# Fitting a minibinder to the β-sheet of a DUF1934 protein

The surface this binder covers is built mostly of β-strands, with an acid-rich stretch, a group of hydrophobic and aromatic side chains, and several adjoining loops. It belongs to a DUF1934 domain-containing protein from Caldalkalibacillus.

Target sequence: MSPTVEKQPVKLHIHAQRFEHGQPVDEEIQHLKGTLYRKGEIYYLKFREQTEDGPIDNTWKIEQDRVTVIRHGAVRMNHEYRLNSTTQGIYHTPYGALNMETHTTAYRFQPLGTTLPLGSGNSTNLNHRREDRCGELHWVYHLSLDGNQVGDIRFTVTLKA

The 63-residue minibinder meets it with one strand, two helices and a long C-terminal loop.

Starting design: MDDDVYTKRKRKLTPELLAALRRILFRLLKENKNVSPEKYEKIFSFLLRYASFPPMGTTVARN

Co-folded model of the target and the binder:
């Protein structure tokens, strides 16, 4: 039996922050539109960025303790951010490949609120809570690029159906 | 009427970040021959936009 694939258009609020010595030094906020897919216990978030150097297609594979970020277009990367782990990846640019190393120190994913899966044939209607149609993906990591520490990065992504 | 696709950015080029980017740039320059001042600026600008910050789109208003 094929796993059930659920598909939901979403609005994305992506807040990235960089810290040095505990102080915020960079931030970027994006508002984008994308699509959230569910396949069993794994979620996939797909969206396209428009950049000065052309589009970048994103696929984020979202699991219980990790997110794998796949970007393709103006740049190419495939990197796993796994909670309490140091992971390695390669960031391909037109000017050369950069080695990424991350140590992820926090990770949480709260999927979109959905109708409660009560399964009772005698219940009235399924409870559909509008306030639970928001989701959040959040993770924090130490970043090194080609062996150079770049800082601590915090990502907070809000999804709204 | 919903201007909900946009990017807002605040960035500080700290000495630590600049040092990291300069070291990366130096390595990339060694891998690229005959680098003009224009190419140097191009690579550095690229690093600023894309250096491994997780997927942050860059909506650039050049005007």
């Amino acid at each position: 039996m094929s796993p059930t694939v659920e598909k939901q258009p979403v609005k994305l609020h992506i807040h990235a922050q960089r810290f040095e010595h505990g102080q915020p030094v960079d931030e970027e906020i994006q508002h984008l539109k994308g699509t959230l897919y569910r396949k069993g216990e794994i979620y996939y978030l797909k969206f396209r960025e428009q950049t000065e150097d052309g589009p970048i297609d994103n696929t984020w594979k979202i699991e219980q303790d990790r997110v794998t970020v796949i970007r393709h277009g103006a740049v190419r990367m495939n990197h796993e951010y796994r909670l309490n782990s140091t992971t390695q990846g390669i960031y391909h640019t037109p000017y050369g490949a950069l080695n990424m190393e991350t140590h992820t120190t926090a990770y949480r994913f709260q999927p979109l609120g959905t109708t409660l899966p009560l399964g009772s044939g005698n219940s009235t209607n399924l409870n559909h809570r509008r306030e639970d149609r928001c989701g959040e993906l959040h993770w924090v990591y130490h970043l090194s690029l080609d062996g150079n520490q770049v800082g601590d990065i915090r990502f907070t992504v809000t999804l709204k159906a | 009427m919903d201007d909900d696709v946009y990017t807002k950015r605040k960035r500080k080029l700290t000495p630590e970040l600049l040092a990291a980017l300069r070291r990366i740039l130096f390595r990339l320059l060694k891998e690229n021959k005959n680098v003009s001042p224009e190419k140097y600026e191009k690579i550095f600008s690229f690093l600023l936009r894309y250096a491994s910050f997780p997927p942050m789109g860059t909506t650039v208003a050049r005007n």

All structures here, and every rise or fall in binding, are computed predictions that no measurement has confirmed. Each mutant is built on the best design so far and compared with it.

## The helices and their neighbors

What happens when binder Leu17, in the first helix, goes to Ala? Computed binding goes down. Leucine rests against target Arg18, whereas alanine only grazes Arg18 and Glu20, probably because a methyl group is too short to fill the space.

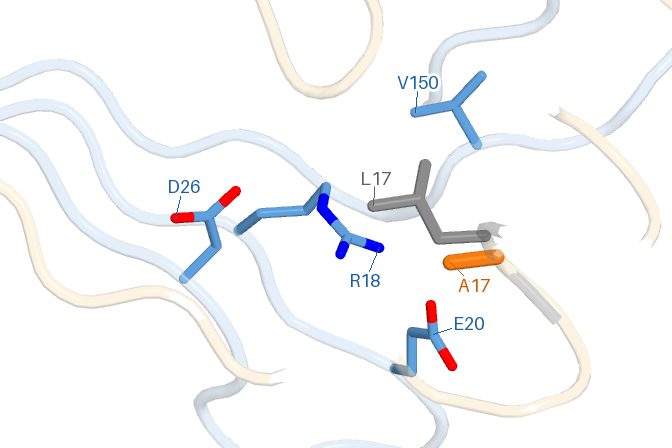
Binder Leu17 to Ala, with the old side chain gray, the new one orange, and target Arg18, Glu20, Asp26 and Val150 blue. In every panel, a dashed line is a polar contact in that particular model; the description keeps to bonds found in a majority of the models.

What about Ile24 to Asn, Phe46 to Tyr and Phe53 to Leu together? The mutant ranks far lower, with no reliable placement on the target. Originally, first-helix Ile24 touches target Leu98 and Leu145, second-helix Phe46 covers target Val75 and Thr93 through Tyr95, and loop residue Phe53 meets target Arg18 and Ile153. Disturbed hydrophobic packing is a plausible cause, though no single mutation can be blamed.

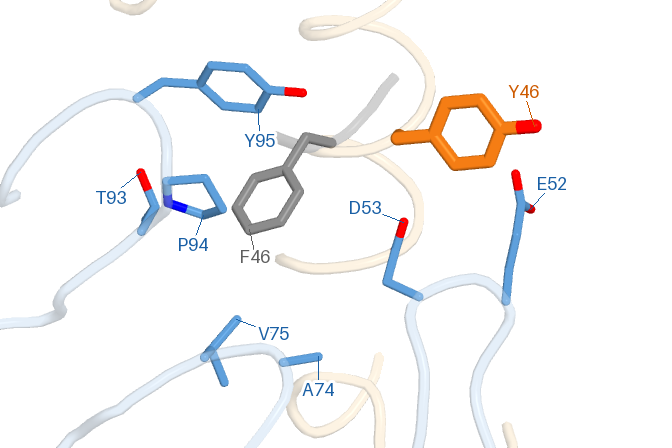
Phe46 to Tyr, overlaid on the earlier pose beside target Val75, Thr93, Pro94 and Tyr95.

## The strand and the long loop

How does the design respond to Arg11 to Gln in the strand, with Pro55 to Asp and Thr58 to Gly in the loop? Predicted affinity increases, and all three are carried forward. Gln11 replaces a salt bridge to target Asp26 with a hydrogen bond, while binder Arg9 moves its salt bridge from target Glu28 to Asp26. Binder Ser52 also gains contacts with target Arg18 and Asp26.

Asp55 keeps proline's contact with target Phe155, adds packing against Met77 and Tyr81, and hydrogen-bonds to Tyr81, Tyr141 and, through its backbone, Arg71. Tyrosine hydroxyls may explain how a carboxylate suits this aromatic site. Position 58 makes little contact either way, and the credit cannot be divided.

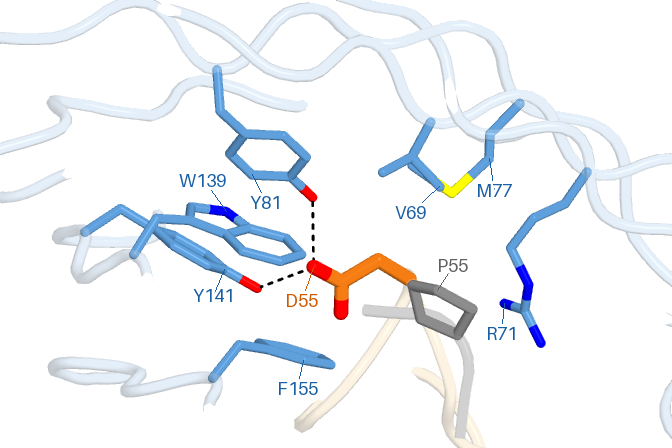
Pro55 to Asp among target Arg71, Met77, Tyr81, Tyr141 and Phe155.

Where do Arg9 to Phe, Leu17 to Ala and Phe46 to Met lead? The modelled interaction gets much weaker, and the binder's position becomes uncertain. Phe9 cannot reproduce the salt bridge to target Asp26, Ala17 has already ranked lower alone, and Met46 lacks the ring that lay against target Pro94 and Tyr95. Any of these may contribute.

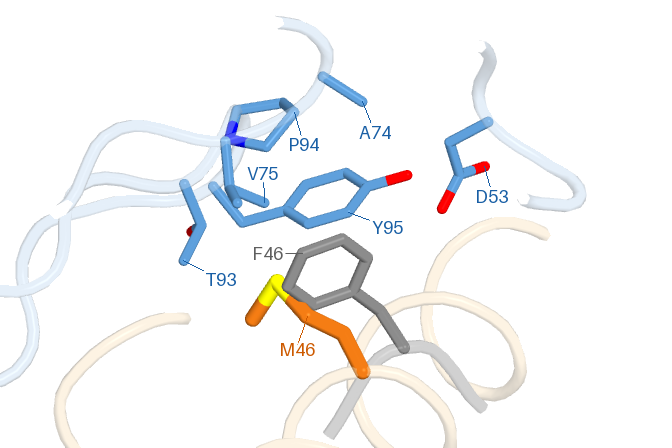
Phe46 to Met near target Val75, Thr93, Pro94 and Tyr95.

Do Lys8 to Ile, Arg23 to Asn and Val60 to Lys shift the balance? Computed binding stays about level, so they are not kept. Position 8 pairs with target Ile29 through its backbone, which isoleucine preserves, and Asn23 still hydrogen-bonds to target Asn148. Lys60 adds a backbone bond to target Gln50, without a net gain for the mutant.

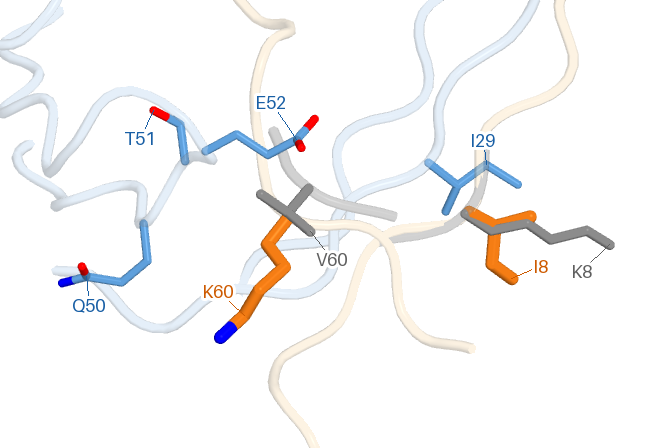
Lys8 to Ile and Val60 to Lys, with target Ile29, Gln50, Thr51 and Glu52.

What if the loop takes Ser52 to Asp, Phe53 to Ile and Gly57 to Tyr? This is predicted to destabilize the complex greatly. In the best design so far, Phe53 spreads over target Ala16 through Arg18, Asp26 through Glu28, and Ile153, but Ile53 holds no lasting contact. Asp52 gains a salt bridge to target Arg18 while sitting near the like charge of Asp26. Tyr57's new contacts with target Glu28 apparently cannot compensate.

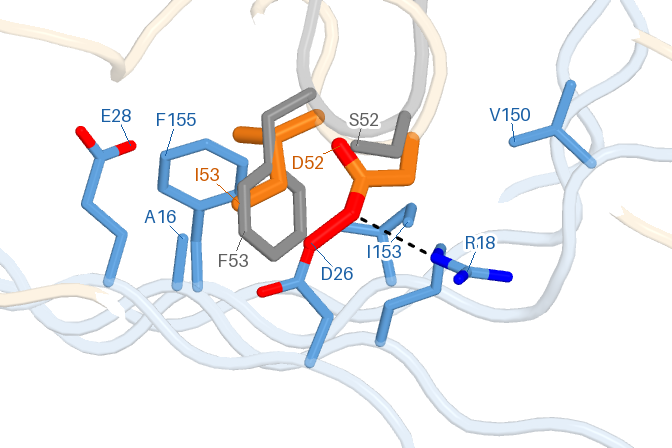
Phe53 to Ile and Ser52 to Asp, with target Ala16, Arg18, Asp26, Glu28 and Ile153.

## The hydrophobic face and its rim

How do Leu28 to Gly, Lys39 to Arg and Ala51 to Leu fare? Predicted affinity decreases sharply, and no dependable bound structure emerges. Glycine removes the side chain that lay against target Tyr95, Gly96 and Leu98, and may loosen the first helix. Lys39 and Ala51 had only glancing contacts, though a leucine at 51 could crowd target Leu143 and Leu145.

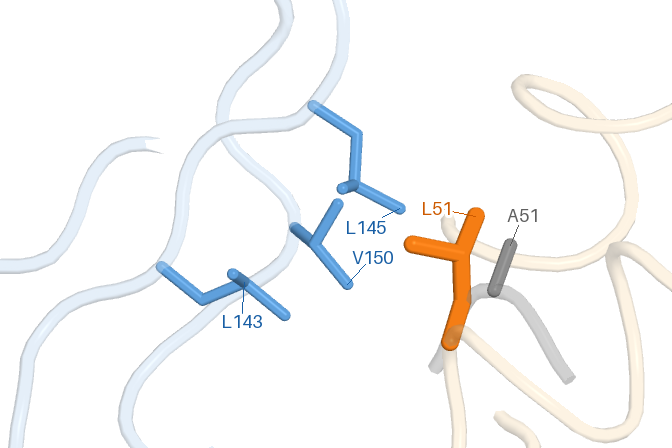
Ala51 to Leu, overlaid on the earlier pose beside target Leu143, Leu145 and Val150.

Does Val60 to Ile, near the binder's end, matter? The ranking is essentially unchanged, and valine stays. It only brushes target Gln50 through Glu52, and isoleucine finds no steady partner, so little seems to depend on this side chain.

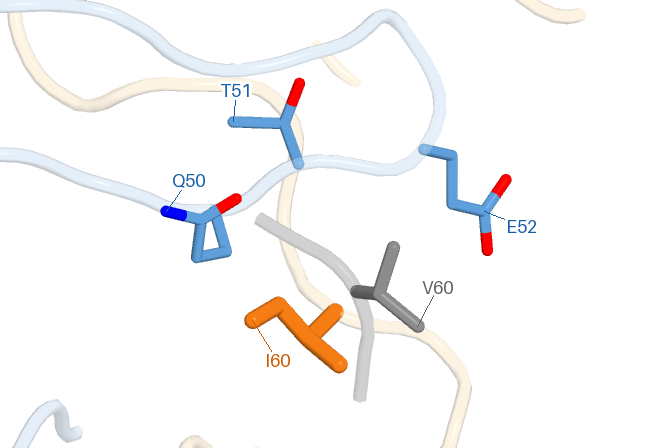
Val60 to Ile near target Gln50, Thr51 and Glu52.

What does Phe53 to Gln do alone? Computed binding goes down steeply, and the binder can no longer be placed with confidence. Here the effect belongs to one position. A flexible polar amide presumably cannot replace a flat ring lying across the target's strands.

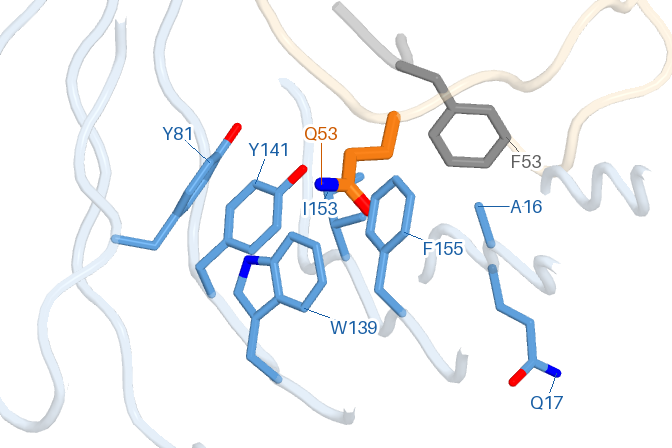
Phe53 to Gln, overlaid on the earlier pose with target Ala16, Gln17, Ile153 and Phe155.

And Arg49 to Tyr, Met56 to Asn and Thr59 to Leu? The mutant ranks lower. Tyr49 gives up the second helix's salt bridges to target Glu52 and Asp53. Asn56 hydrogen-bonds to target Glu28 and Arg71 but loses methionine's packing against Ile14, Gln30 and Phe155. These losses seem to outweigh the additions, including Leu59's contact with target Gln50.

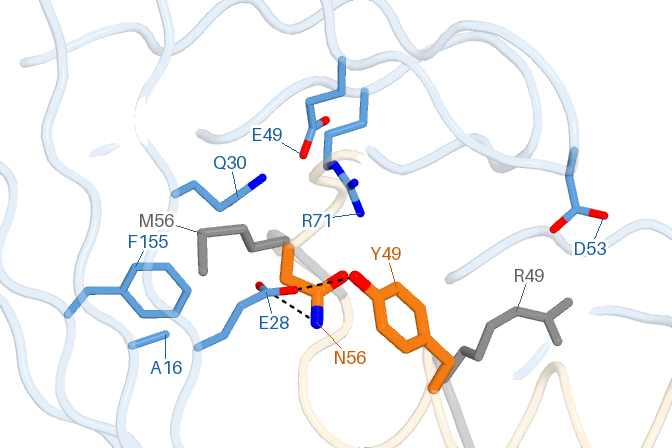
Met56 to Asn and Arg49 to Tyr, with target Glu28, Gln30, Asp53, Arg71 and Phe155.

What comes of Arg23 to Asn by itself? Predicted affinity holds roughly steady, and arginine remains. Both side chains touch and hydrogen-bond to target Asn148, suggesting that this contact needs no positive charge.

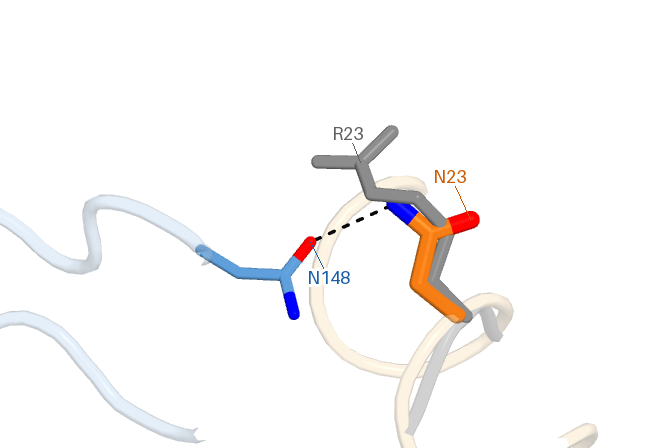
Arg23 to Asn beside target Asn148.

How does the loop take Phe53 to Lys, Gly57 to Tyr and Thr59 to Ile? The modelled interaction gets far weaker. Lys53 forms a salt bridge with target Glu28 but abandons the rest of the ring's footprint. Tyr57 reaches target Glu49, Ile56 and Arg71, while Ile59 has no stable contact. Losing Phe53 is a likely cause, given the glutamine mutant.

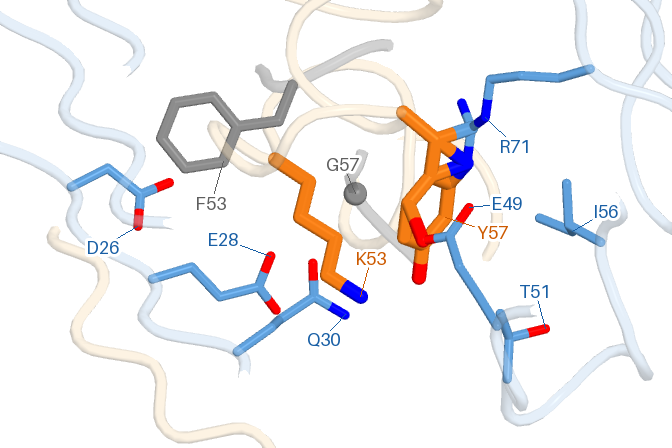
Phe53 to Lys and Gly57 to Tyr, with target Glu28, Glu49, Ile56 and Arg71.

## The paired strands and the helices

What follows from Arg9 to Ile, Pro54 to Leu and Thr59 to Ser? Together they are predicted to destabilize the complex severely. Ile9 loses arginine's contacts with target Asp26 and Glu28, and binder Tyr6 lets go of target His31. Leu54 retains proline's packing but loses a backbone hydrogen bond to target Tyr91, while position 59 had little to lose. Both strand and loop may be involved.

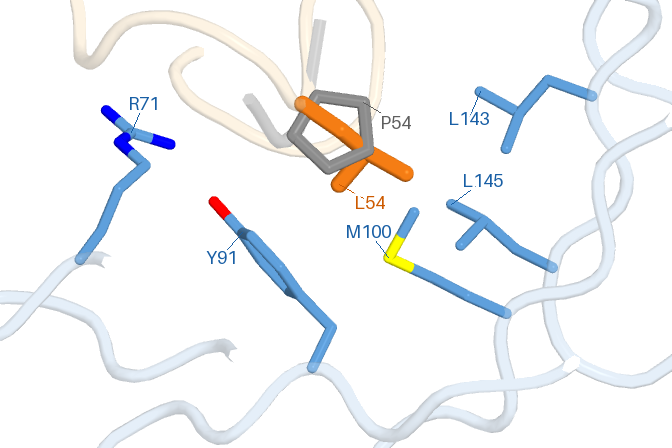
Pro54 to Leu among target Arg71, Tyr91, Met100, Leu143 and Leu145.

How does Leu17 to Ala behave now that Gln11, Asp55 and Gly58 are present? Computed binding again goes down. Packing against target Arg18 fades as before, and binder Tyr6 also loses target His31. The repeat suggests that position 17 needs bulk.

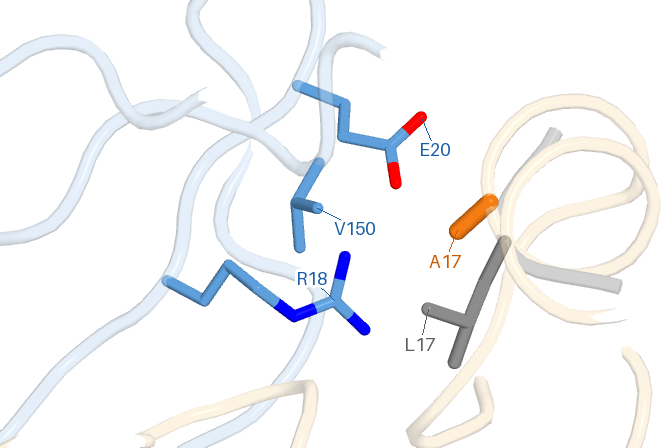
Leu17 to Ala near target Arg18, Glu20 and Val150.

Does lengthening an acid, Asp4 to Glu, change anything? The mutant ranks about the same and is set aside. Asp4, just before the binder's strand, only skims target Lys11, His31 and Leu32, and glutamate skims just His31, consistent with a peripheral position.

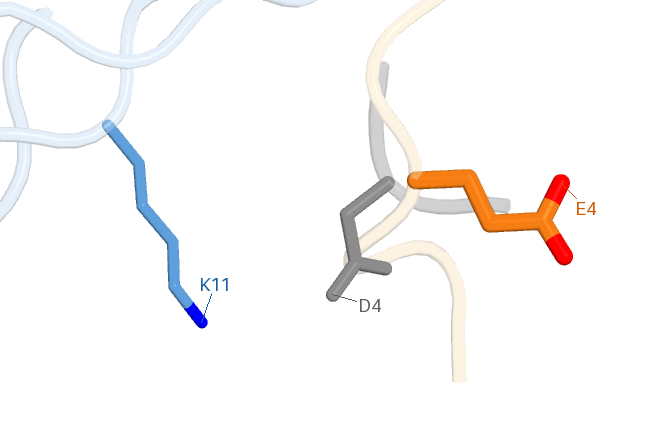
Asp4 to Glu beside target Lys11.

What about Leu17 to Phe? The modelled interaction gets stronger, making this the best design so far. Phe17 keeps the contact with target Arg18 and also reaches Val150. The larger ring probably fills space that leucine covers partly and alanine leaves open.

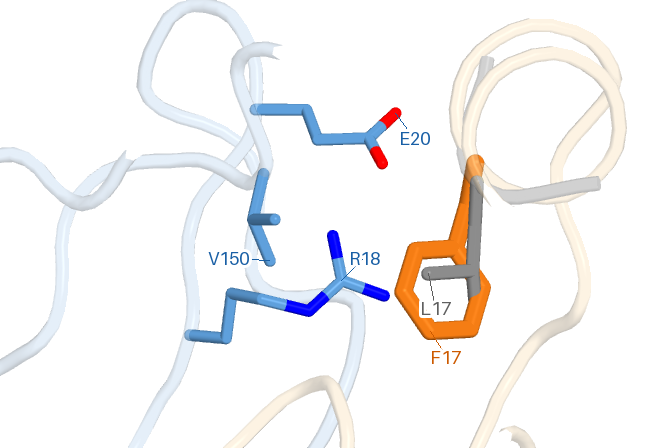
Leu17 to Phe near target Arg18, Glu20 and Val150.

With Phe17 in place, what does Arg23 to Lys do? Computed binding hardly moves, and arginine is retained. Lysine lies against target Asn148 without the hydrogen bond, so even that bond appears dispensable.

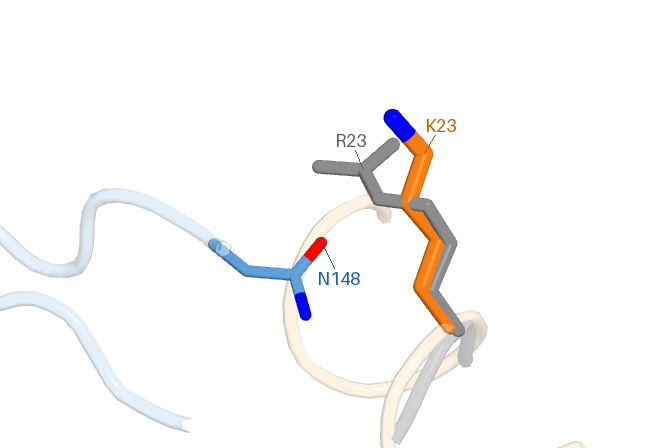
Arg23 to Lys beside target Asn148.

How do Val5 to Gln, Arg9 to Lys and Phe46 to Tyr compare? Predicted affinity decreases. Despite its charge, Lys9 loses the salt bridges to target Asp26 and Glu28, and binder Tyr6 parts from target His31. Tyr46 trades contact with target Val75 for Asp53, while position 5 remains marginal. A loosened strand could be responsible, but the added hydroxyl at 46 cannot be ruled out.

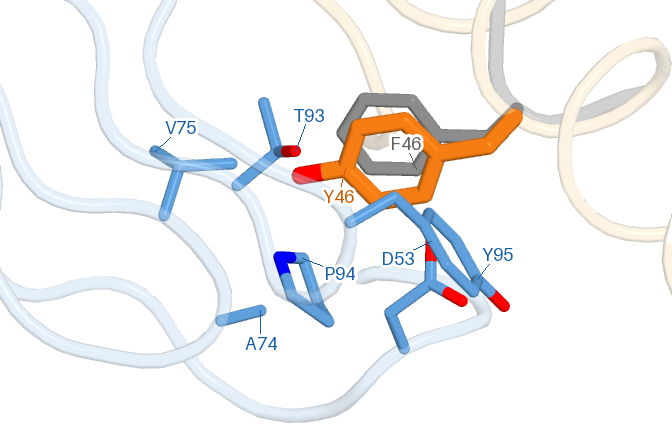
Phe46 to Tyr with target Asp53, Val75, Thr93, Pro94 and Tyr95.

## The whole interface

The best design overall carries Arg11 to Gln, Leu17 to Phe, Pro55 to Asp and Thr58 to Gly. It ranks far higher than the start, and its interface is predicted with confidence.

Final design: MDDDVYTKRKQKLTPEFLAALRRILFRLLKENKNVSPEKYEKIFSFLLRYASFPDMGGTVARN

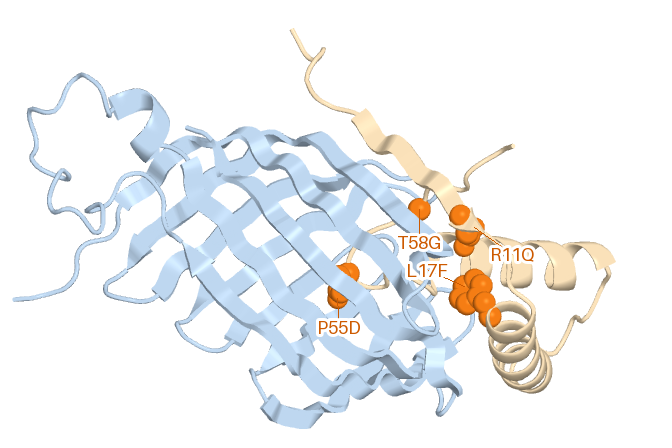
The final complex, with the target pale blue, the binder pale orange and the side chains that differ from the start as orange spheres.

The predictions most clearly favor phenylalanine at two binder positions: 53, spanning the target's strands, and 17, against target Arg18 and Val150. They also appear to favor a strand paired with target Val25 through His31, with binder Arg9 engaging the acids there.

Evidence from combined mutations is less direct. It supports hydrophobic side chains at binder positions 24, 28, 46 and 56, proline at 54, arginine at 49 facing target Glu52 and Asp53, and aspartate at 55 accepting hydrogen bonds from target Tyr81 and Tyr141. Binder positions 4, 8, 23 and 60 tolerate the substitutions tried. The predictions argue against shrinking residue 17, replacing the ring at 53, or giving up broad packing for an isolated polar contact.